The target is a type II toxin-antitoxin system RelE/ParE family toxin from Alphaproteobacteria.

Target sequence: MRLRYTRTALRQIEDALSYTAVRSPQGAAGMRERILAAAALVQDHPRAAQANSRPNTRRVALTPYPYVLFYRIAADEVVITRLRHAARRPLSEARRS

Starting nanobody, numbered sequentially along the chain: QVQLVETGGGLVQPGGSLRLSCAASGFTFNDSVMGWARQVPGKGLEWVSYILIRGLYDYQSSVKGRFTISRDNAKSTVYLQMNSLKPEDTAVYYCARAEEYSINRGIGDGFDYWGQGTQVTVSS

This is the structural model for those sequences.
Amino acid sequence: MRLRYTRTALRQIEDALSYTAVRSPQGAAGMRERILAAAALVQDHPRAAQANSRPNTRRVALTPYPYVLFYRIAADEVVITRLRHAARRPLSEARRS
Amino acid sequence: QVQLVETGGGLVQPGGSLRLSCAASGFTFNDSVMGWARQVPGKGLEWVSYILIRGLYDYQSSVKGRFTISRDNAKSTVYLQMNSLKPEDTAVYYCARAEEYSINRGIGDGFDYWGQGTQVTVSS
């Protein structure tokens, strides 16, 4: 199955990796490898990950990193649509996740 | 017309370094996955590296830690910095473009345009 990234997903990945790289270049390298492994897994097994509550989206946790990769299955391709920070118990909940 | 022009090949001793450049034109470079493949004498074509964005890239295991892929979107150019070169790195190196952001473990699947190649020879 073909794998594609949306522009939104690539921007979110770049932001997350850049943020991590400032604090830990090794952590950013590890996170990059984890993203690539997750993408390969969903390309090979598109329906193995848990279905999201939103219509037509699925997700895979990027454990041990605090991020979730969102994707959808369309025709003969898997589309990576978003990367989001995993929900934490924030003291101020100003933005919806 | 899509064009990919590789430069920077040559003869180098084992342990040496080379930097390959690929000048791209005829398409929207910033939205394209770019990569490098090589034709090793007596072997088939094998992928070397690809880059989706500055922070998302990967390498074949045999070159990881020695080669670095990068891109300069302002110059529509992709680079391959090759350090600690070995005789087994001797090959014709091709720049390639993917029309889709397809991560492919095989050669040719997802890459739709190739340059003419630049020879890299690592010999004592």

All structures and effects of substitutions described here come from computational prediction, not from measurement.

## Variant 1: Y101F

The starting nanobody is the first reference. Its Y101, in CDR3, lies against target R4, Y5 and L10. What does removing the hydroxyl with Y101F do?

Result: Predicted binding is about the same, so the reference stays. F101 makes a backbone hydrogen bond with target Y5 and touches Y5, R7 and L10, while binder I103 leaves target L3. The hydroxyl seems dispensable.

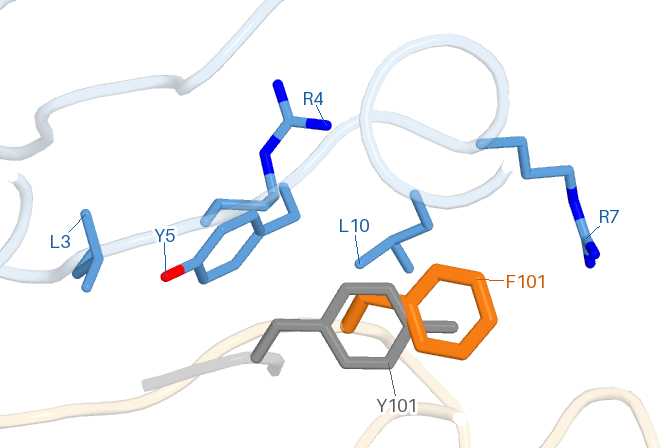
Y101F, with the old side chain gray, the new one orange, and target L3, R4, Y5, R7 and L10 blue. Dashes in these pictures mark polar contacts in a single prediction; some don't hold up in repeat predictions, and the text doesn't count them.

## Variant 2: Y50V

Binder Y50, in CDR2, only grazes target L36. Does shrinking it with Y50V matter?

Result: The substitution is expected to make little difference and is not kept. V50 has no lasting target contact, suggesting that the ring adds little to the interface.

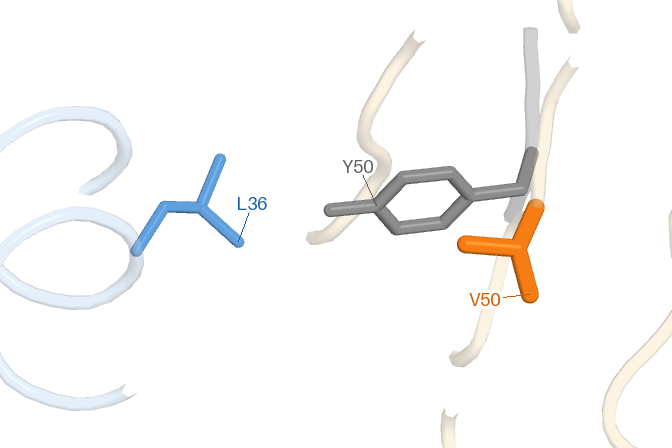
Y50V beside target L36.

## Variant 3: Y57A and R105W

In CDR2, binder Y57 rests on target R32 and hydrogen-bonds to it. In CDR3, R105 forms a salt bridge with target D44. What follows from Y57A with R105W?

Result: The pair is predicted to impair binding and is dropped. The nanobody cannot be placed reliably. Alanine lacks the ring and hydroxyl, and tryptophan lacks the charge, so either could be responsible.

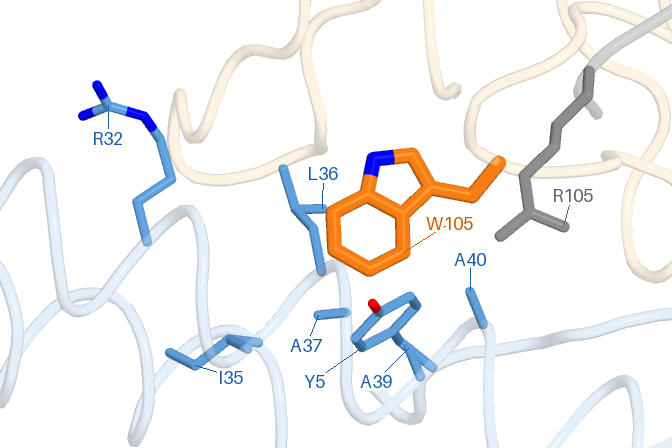
R105W laid onto the reference pose, with target residues including Y5, I35, L36 and A40.

## Variant 4: D31Y and N104S

Binder D31, in CDR1, forms a salt bridge with target R7, while N104, in CDR3, has no consistent partner. How does D31Y with N104S fare?

Result: This variant is expected to help and becomes the reference. Y31 lies against target L10 and R11 and hydrogen-bonds to E14, and S104 brushes target Q43. Binder L56 gains target I35, although Y101 and I103 lose packing on the target strand. Tyrosine's broader coverage of the helix may outweigh the salt bridge, but neither substitution is tested alone.

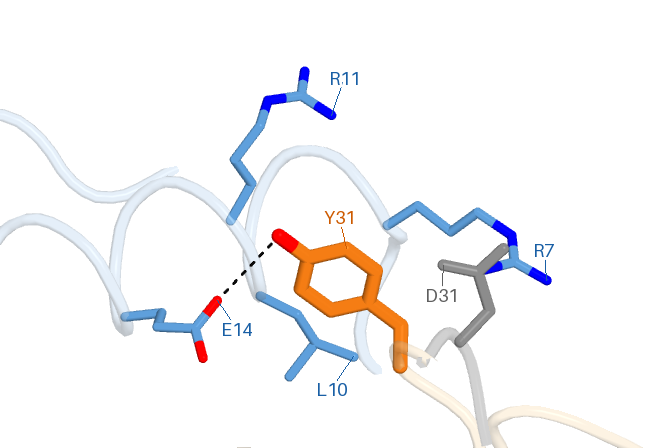
D31Y near target R7, L10, R11 and E14, with the old binder laid onto the new pose.

## Variant 5: I53Y and R54N

In CDR2, binder I53 nestles against target L10, I13 and E14, and binder R54 hydrogen-bonds to target S18. What happens with I53Y and R54N?

Result: Predicted binding is greatly impaired, and the reference stands. No dependable pose emerges. Tyrosine may crowd the helix, and asparagine may be too short to reach target S18.

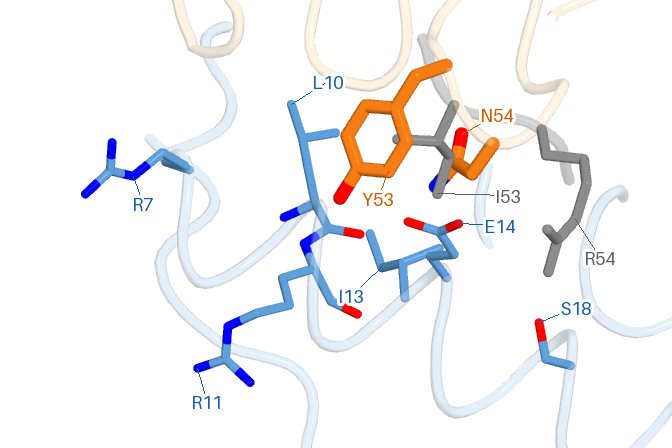
I53Y and R54N, with target residues including L10, I13, E14 and S18.

## Variant 6: L52F and I53W

Binder L52, in CDR2, touches target Y5 and L10, and its neighbor I53 touches target L10, I13 and E14. How does this patch take the aromatic pair L52F and I53W?

Result: The pair is expected to hurt badly and is set aside. The complex is too uncertain to read contacts from, but the rings plausibly need more room than the patch offers.

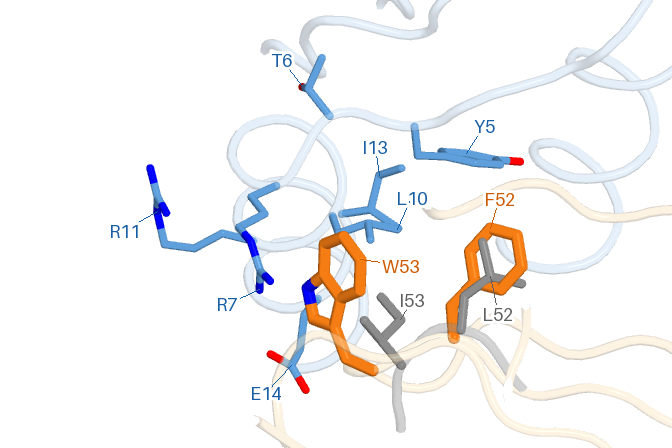
L52F and I53W laid onto the reference pose, near target Y5, L10, I13 and E14.

## Variant 7: G55K

Binder G55, in CDR2, makes only glancing contact with target L17 and R32. What does G55K do by adding a long, positive side chain?

Result: G55K is predicted to improve binding and joins the reference. K55 lies along target L17 and S18, probably covering exposed helix with its hydrocarbon stem. Binder Y101 gains packing and a backbone hydrogen bond with target Y5. Binder Y31 trades target L10 and R11 for a hydrogen bond to R7, and binder I53 loses target I13.

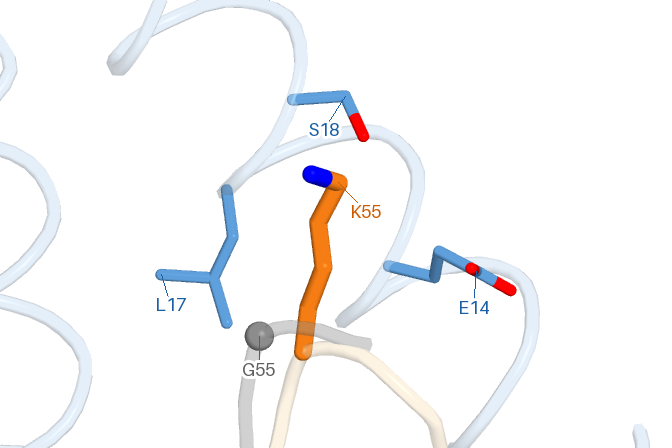
G55K beside target E14, L17 and S18.

## Variant 8: Y101T and S104L

Binder Y101 now pairs its backbone with target Y5 and touches Y5, R7 and L10. Binder S104 skims target Q43. What comes of Y101T with S104L?

Result: Together they are expected to hurt, and neither is kept. T101 only grazes target R2 and L3, and L104 still skims Q43. Binder R105 loses its salt bridge, and binder D58 nears the similarly negative target E33. Losing the ring is a plausible cause, though the leucine may contribute.

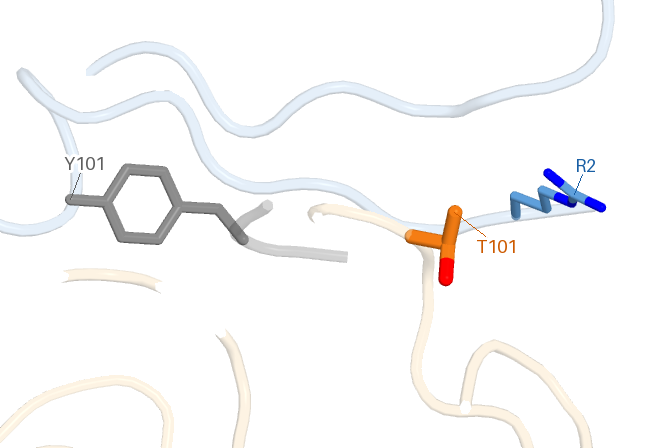
Y101T near target R2, with the old binder laid onto the new pose.

## Variant 9: S102W

Binder S102, in CDR3, sits against target R2. How does the much larger side chain of S102W do here?

Result: It is predicted to impair binding, so serine stays. W102 still touches target R2, and binder I103 gains contact with target Y5. These contacts do not explain the decline.

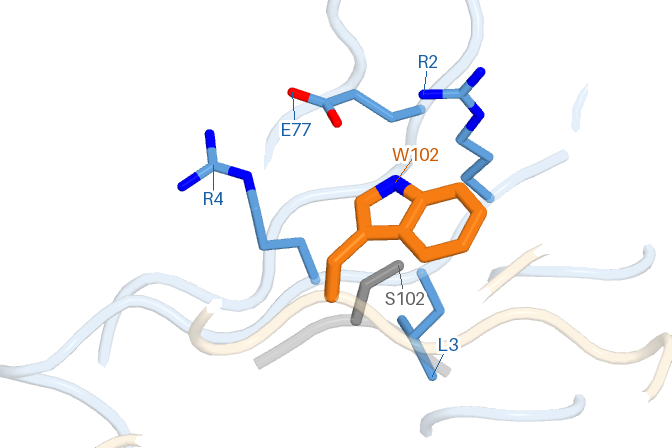
S102W with target R2, L3, R4 and E77.

## Variant 10: G108L

Binder G108, in CDR3, has no persistent contact with the target. Does G108L change anything?

Result: The substitution is expected to help and is carried forward. L108 also stays off the target. Elsewhere, binder framework residue K64 gains a salt bridge with target E33, and binder R105 hydrogen-bonds to the backbone of target Q43, while Y31 loses its hydrogen bond to target R7. Replacing a flexible glycine may act indirectly, by shaping the loop.

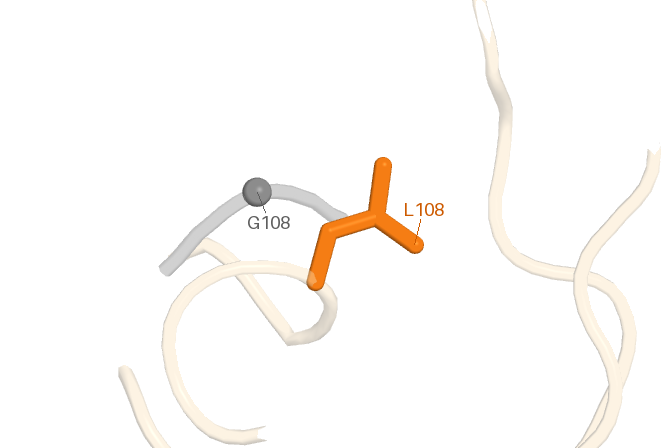
G108L, with no target residue close enough to be drawn.

## Variant 11: Y31R and Y57W

Binder Y31 leans on target R7. Binder Y57 meets target R32 through packing and a backbone hydrogen bond. What is the effect of Y31R with Y57W?

Result: The variant is predicted to impair binding and is not adopted. R31 puts a positive charge beside target R7, and W57 touches R32 without the hydrogen bond. Binder K55, K64 and R105 lose their links to target E14, E33 and Q43, respectively. Repulsion is a reasonable suspect, but it is not isolated.

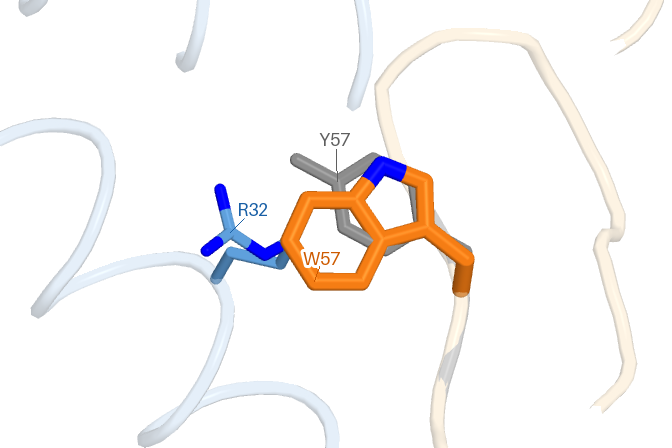
Y57W beside target R32.

## Variant 12: S104L

Binder S104 has only a faint contact with target Q43. What does S104L do on its own?

Result: It is expected to hurt severely, and serine is retained. The prediction settles on no clear pose. Despite its sparse contacts, this position may have little room for a bulky, nonpolar group.

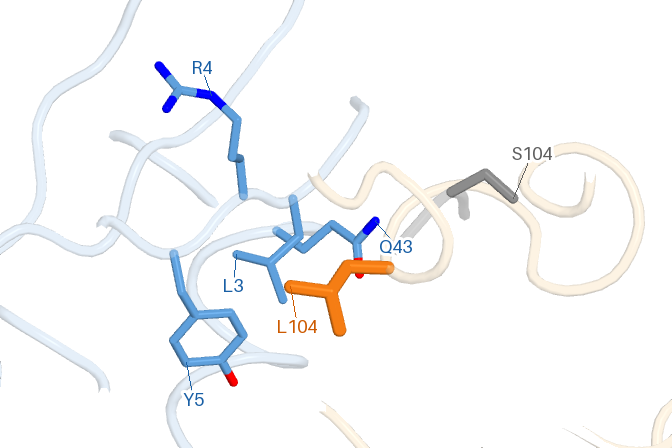
S104L laid onto the reference pose, with target L3, R4, Y5 and Q43.

## Variant 13: L56Y and Y101V

Binder L56, in CDR2, sits among target Y5, I13 and L36. Binder Y101 covers target Y5, R7 and L10 and bonds to the Y5 backbone. What if L56Y adds one ring while Y101V removes another?

Result: A large loss of binding is predicted, so the reference holds. With no trustworthy pose, overfilling the hydrophobic patch at binder position 56 and underfilling the one at 101 both remain possible.

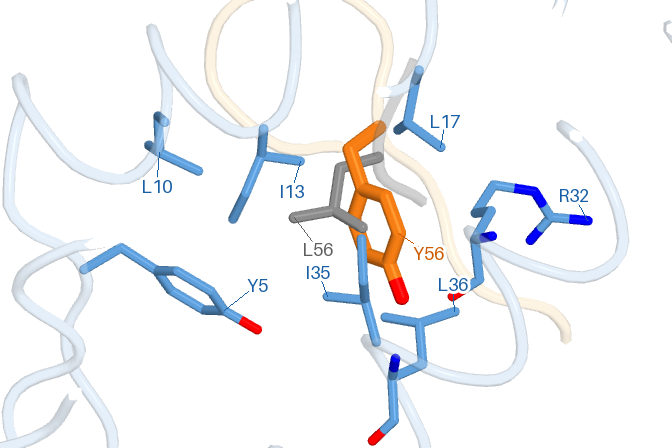
L56Y laid onto the reference pose, with target residues including Y5, I13, I35 and L36.

## Variant 14: K55G and D58Y

In CDR2, binder K55 runs along target E14, L17 and S18, and binder D58 touches target L36. Where does K55G with D58Y lead?

Result: This pair is predicted to impair binding sharply and is discarded. The nanobody's placement is uncertain. K55G undoes a favorable substitution, but earlier references accommodate glycine, so the bulk of Y58 may add to the cost.

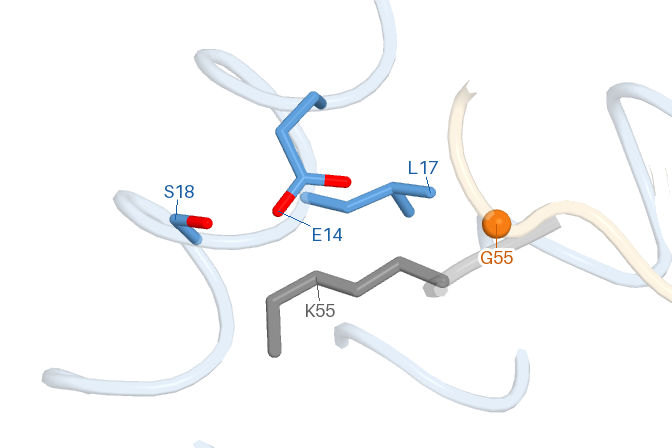
K55G laid onto the reference pose, beside target E14, L17 and S18.

## Variant 15: I53W

Binder I53 now contacts target L10 and E14. How does I53W behave when binder L52 is left alone?

Result: I53W is expected to hurt greatly and is not kept. W53 touches target R7, L10, R11 and E14, yet binder I103 and R105 lose their hydrogen bonds to target Q43, and the salt bridge to D44 goes too. The large ring may shift the nanobody, gaining local contact at the expense of CDR3.

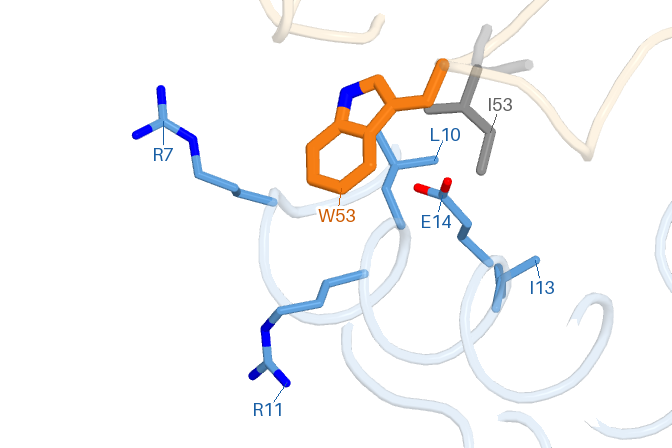
I53W among target R7, L10, R11, I13 and E14.

## Variant 16: Y101F and G106N

Binder Y101 still covers target Y5, R7 and L10 and pairs with the Y5 backbone. Binder G106, also in CDR3, has no regular partner. What does Y101F with G106N bring?

Result: The combination is predicted to improve binding and becomes the reference. F101 keeps the tyrosine's contacts, N106 has no stable ones, and binder K55 gains a backbone hydrogen bond to target E14. Since Y101F alone is neutral in variant 1, G106N may help through loop shape, but the different background leaves the credit open.

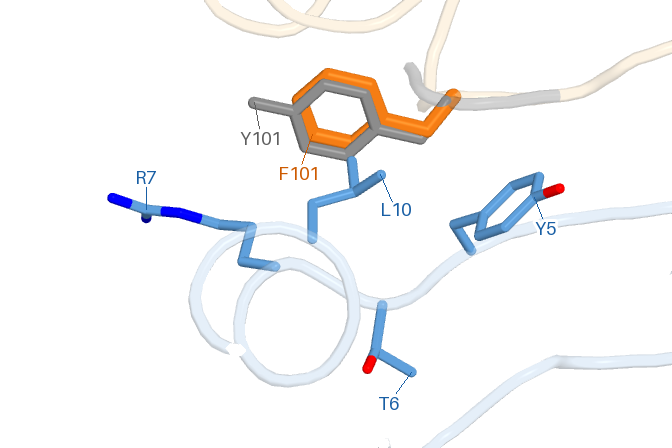
Y101F with target Y5, T6, R7 and L10.

## Variant 17: I103Q and S104Q

In CDR3, binder I103 makes backbone hydrogen bonds with target L3 and Q43, and binder S104 lightly touches Q43. How do two glutamines, I103Q and S104Q, suit this stretch?

Result: They are expected to hurt considerably, leaving the reference unchanged. Q103 touches target D44 but lacks both bonds, and Q104 has no steady partner. Binder F101 loses target L10, while I53 regains target I13. The long polar side chains may pull the loop out of line with the target strand.

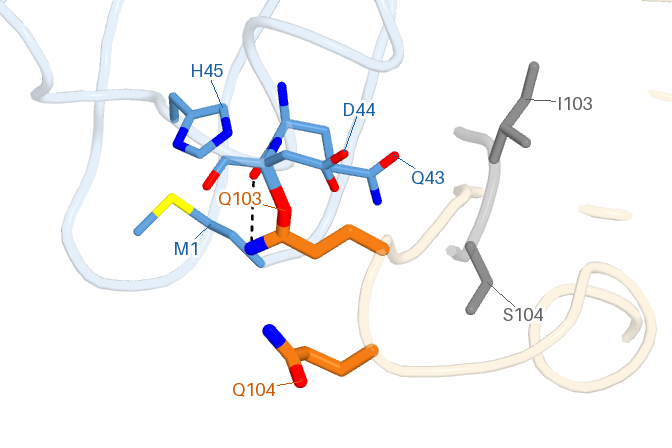
I103Q and S104Q near target M1, Q43, D44 and H45, with the old binder laid onto the new pose.

## Variant 18: F101I

Binder F101 lies across target Y5, R7 and L10, with its backbone bonded to Y5. What happens when F101I swaps the ring for a branched hydrophobic side chain?

Result: F101I is predicted to impair binding heavily, so phenylalanine stays. I101 merely brushes target L3, and binder K64 loses its salt bridge with target E33. Hydrophobicity alone seems insufficient: the site may need a flat ring, or may not tolerate branching next to the backbone, which threonine and valine share.

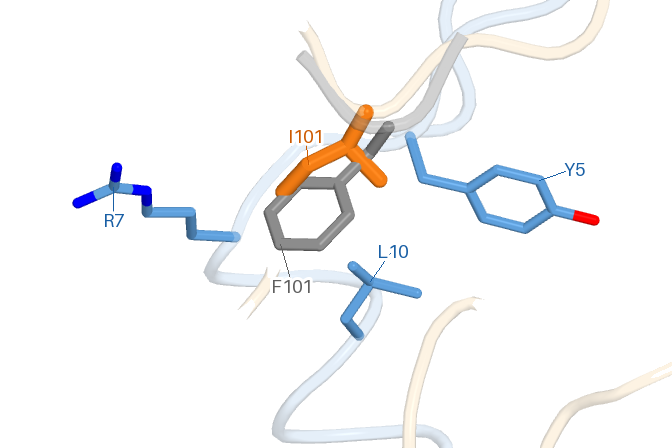
F101I with target Y5, R7 and L10.

## What this target wants

The best design is variant 16, which carries D31Y, G55K, Y101F, N104S, G106N and G108L. It is predicted to bind far better than the start, with a confidently modelled interface.

Final sequence: QVQLVETGGGLVQPGGSLRLSCAASGFTFNYSVMGWARQVPGKGLEWVSYILIRKLYDYQSSVKGRFTISRDNAKSTVYLQMNSLKPEDTAVYYCARAEEFSISRNILDGFDYWGQGTQVTVSS

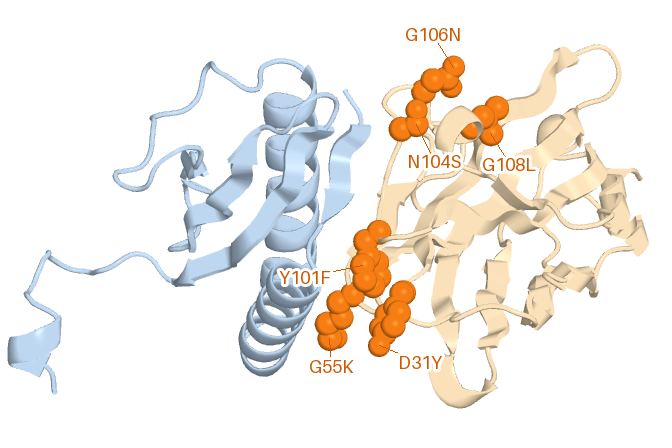
The final complex, with the target pale blue, the binder pale orange and side chains that differ from the start as orange spheres.

In CDR2, the predictions favor aliphatic side chains at binder positions 52, 53 and 56, covering target Y5, L10, I13 and L36. Around them, they favor binder K55 along target E14, L17 and S18, and the best design has binder Y31 on target R7 and Y57 on target R32.

In CDR3, they favor phenylalanine or tyrosine at 101, with the backbones of binder residues 101 and 103 paired to the target strand at Y5 and L3. Small serines suit binder positions 102 and 104, and leucine at 108 appears to help indirectly. Positive binder residues K64 and R105 complement target E33 and D44.

The predictions argue most clearly against tryptophan at binder position 53 or 102, leucine at 104 and isoleucine at 101. With less certainty, because these substitutions come in pairs, they also disfavor a positive charge at 31, aromatic rings at 52, 56 or 58, and replacing binder Y57, I103 or R105.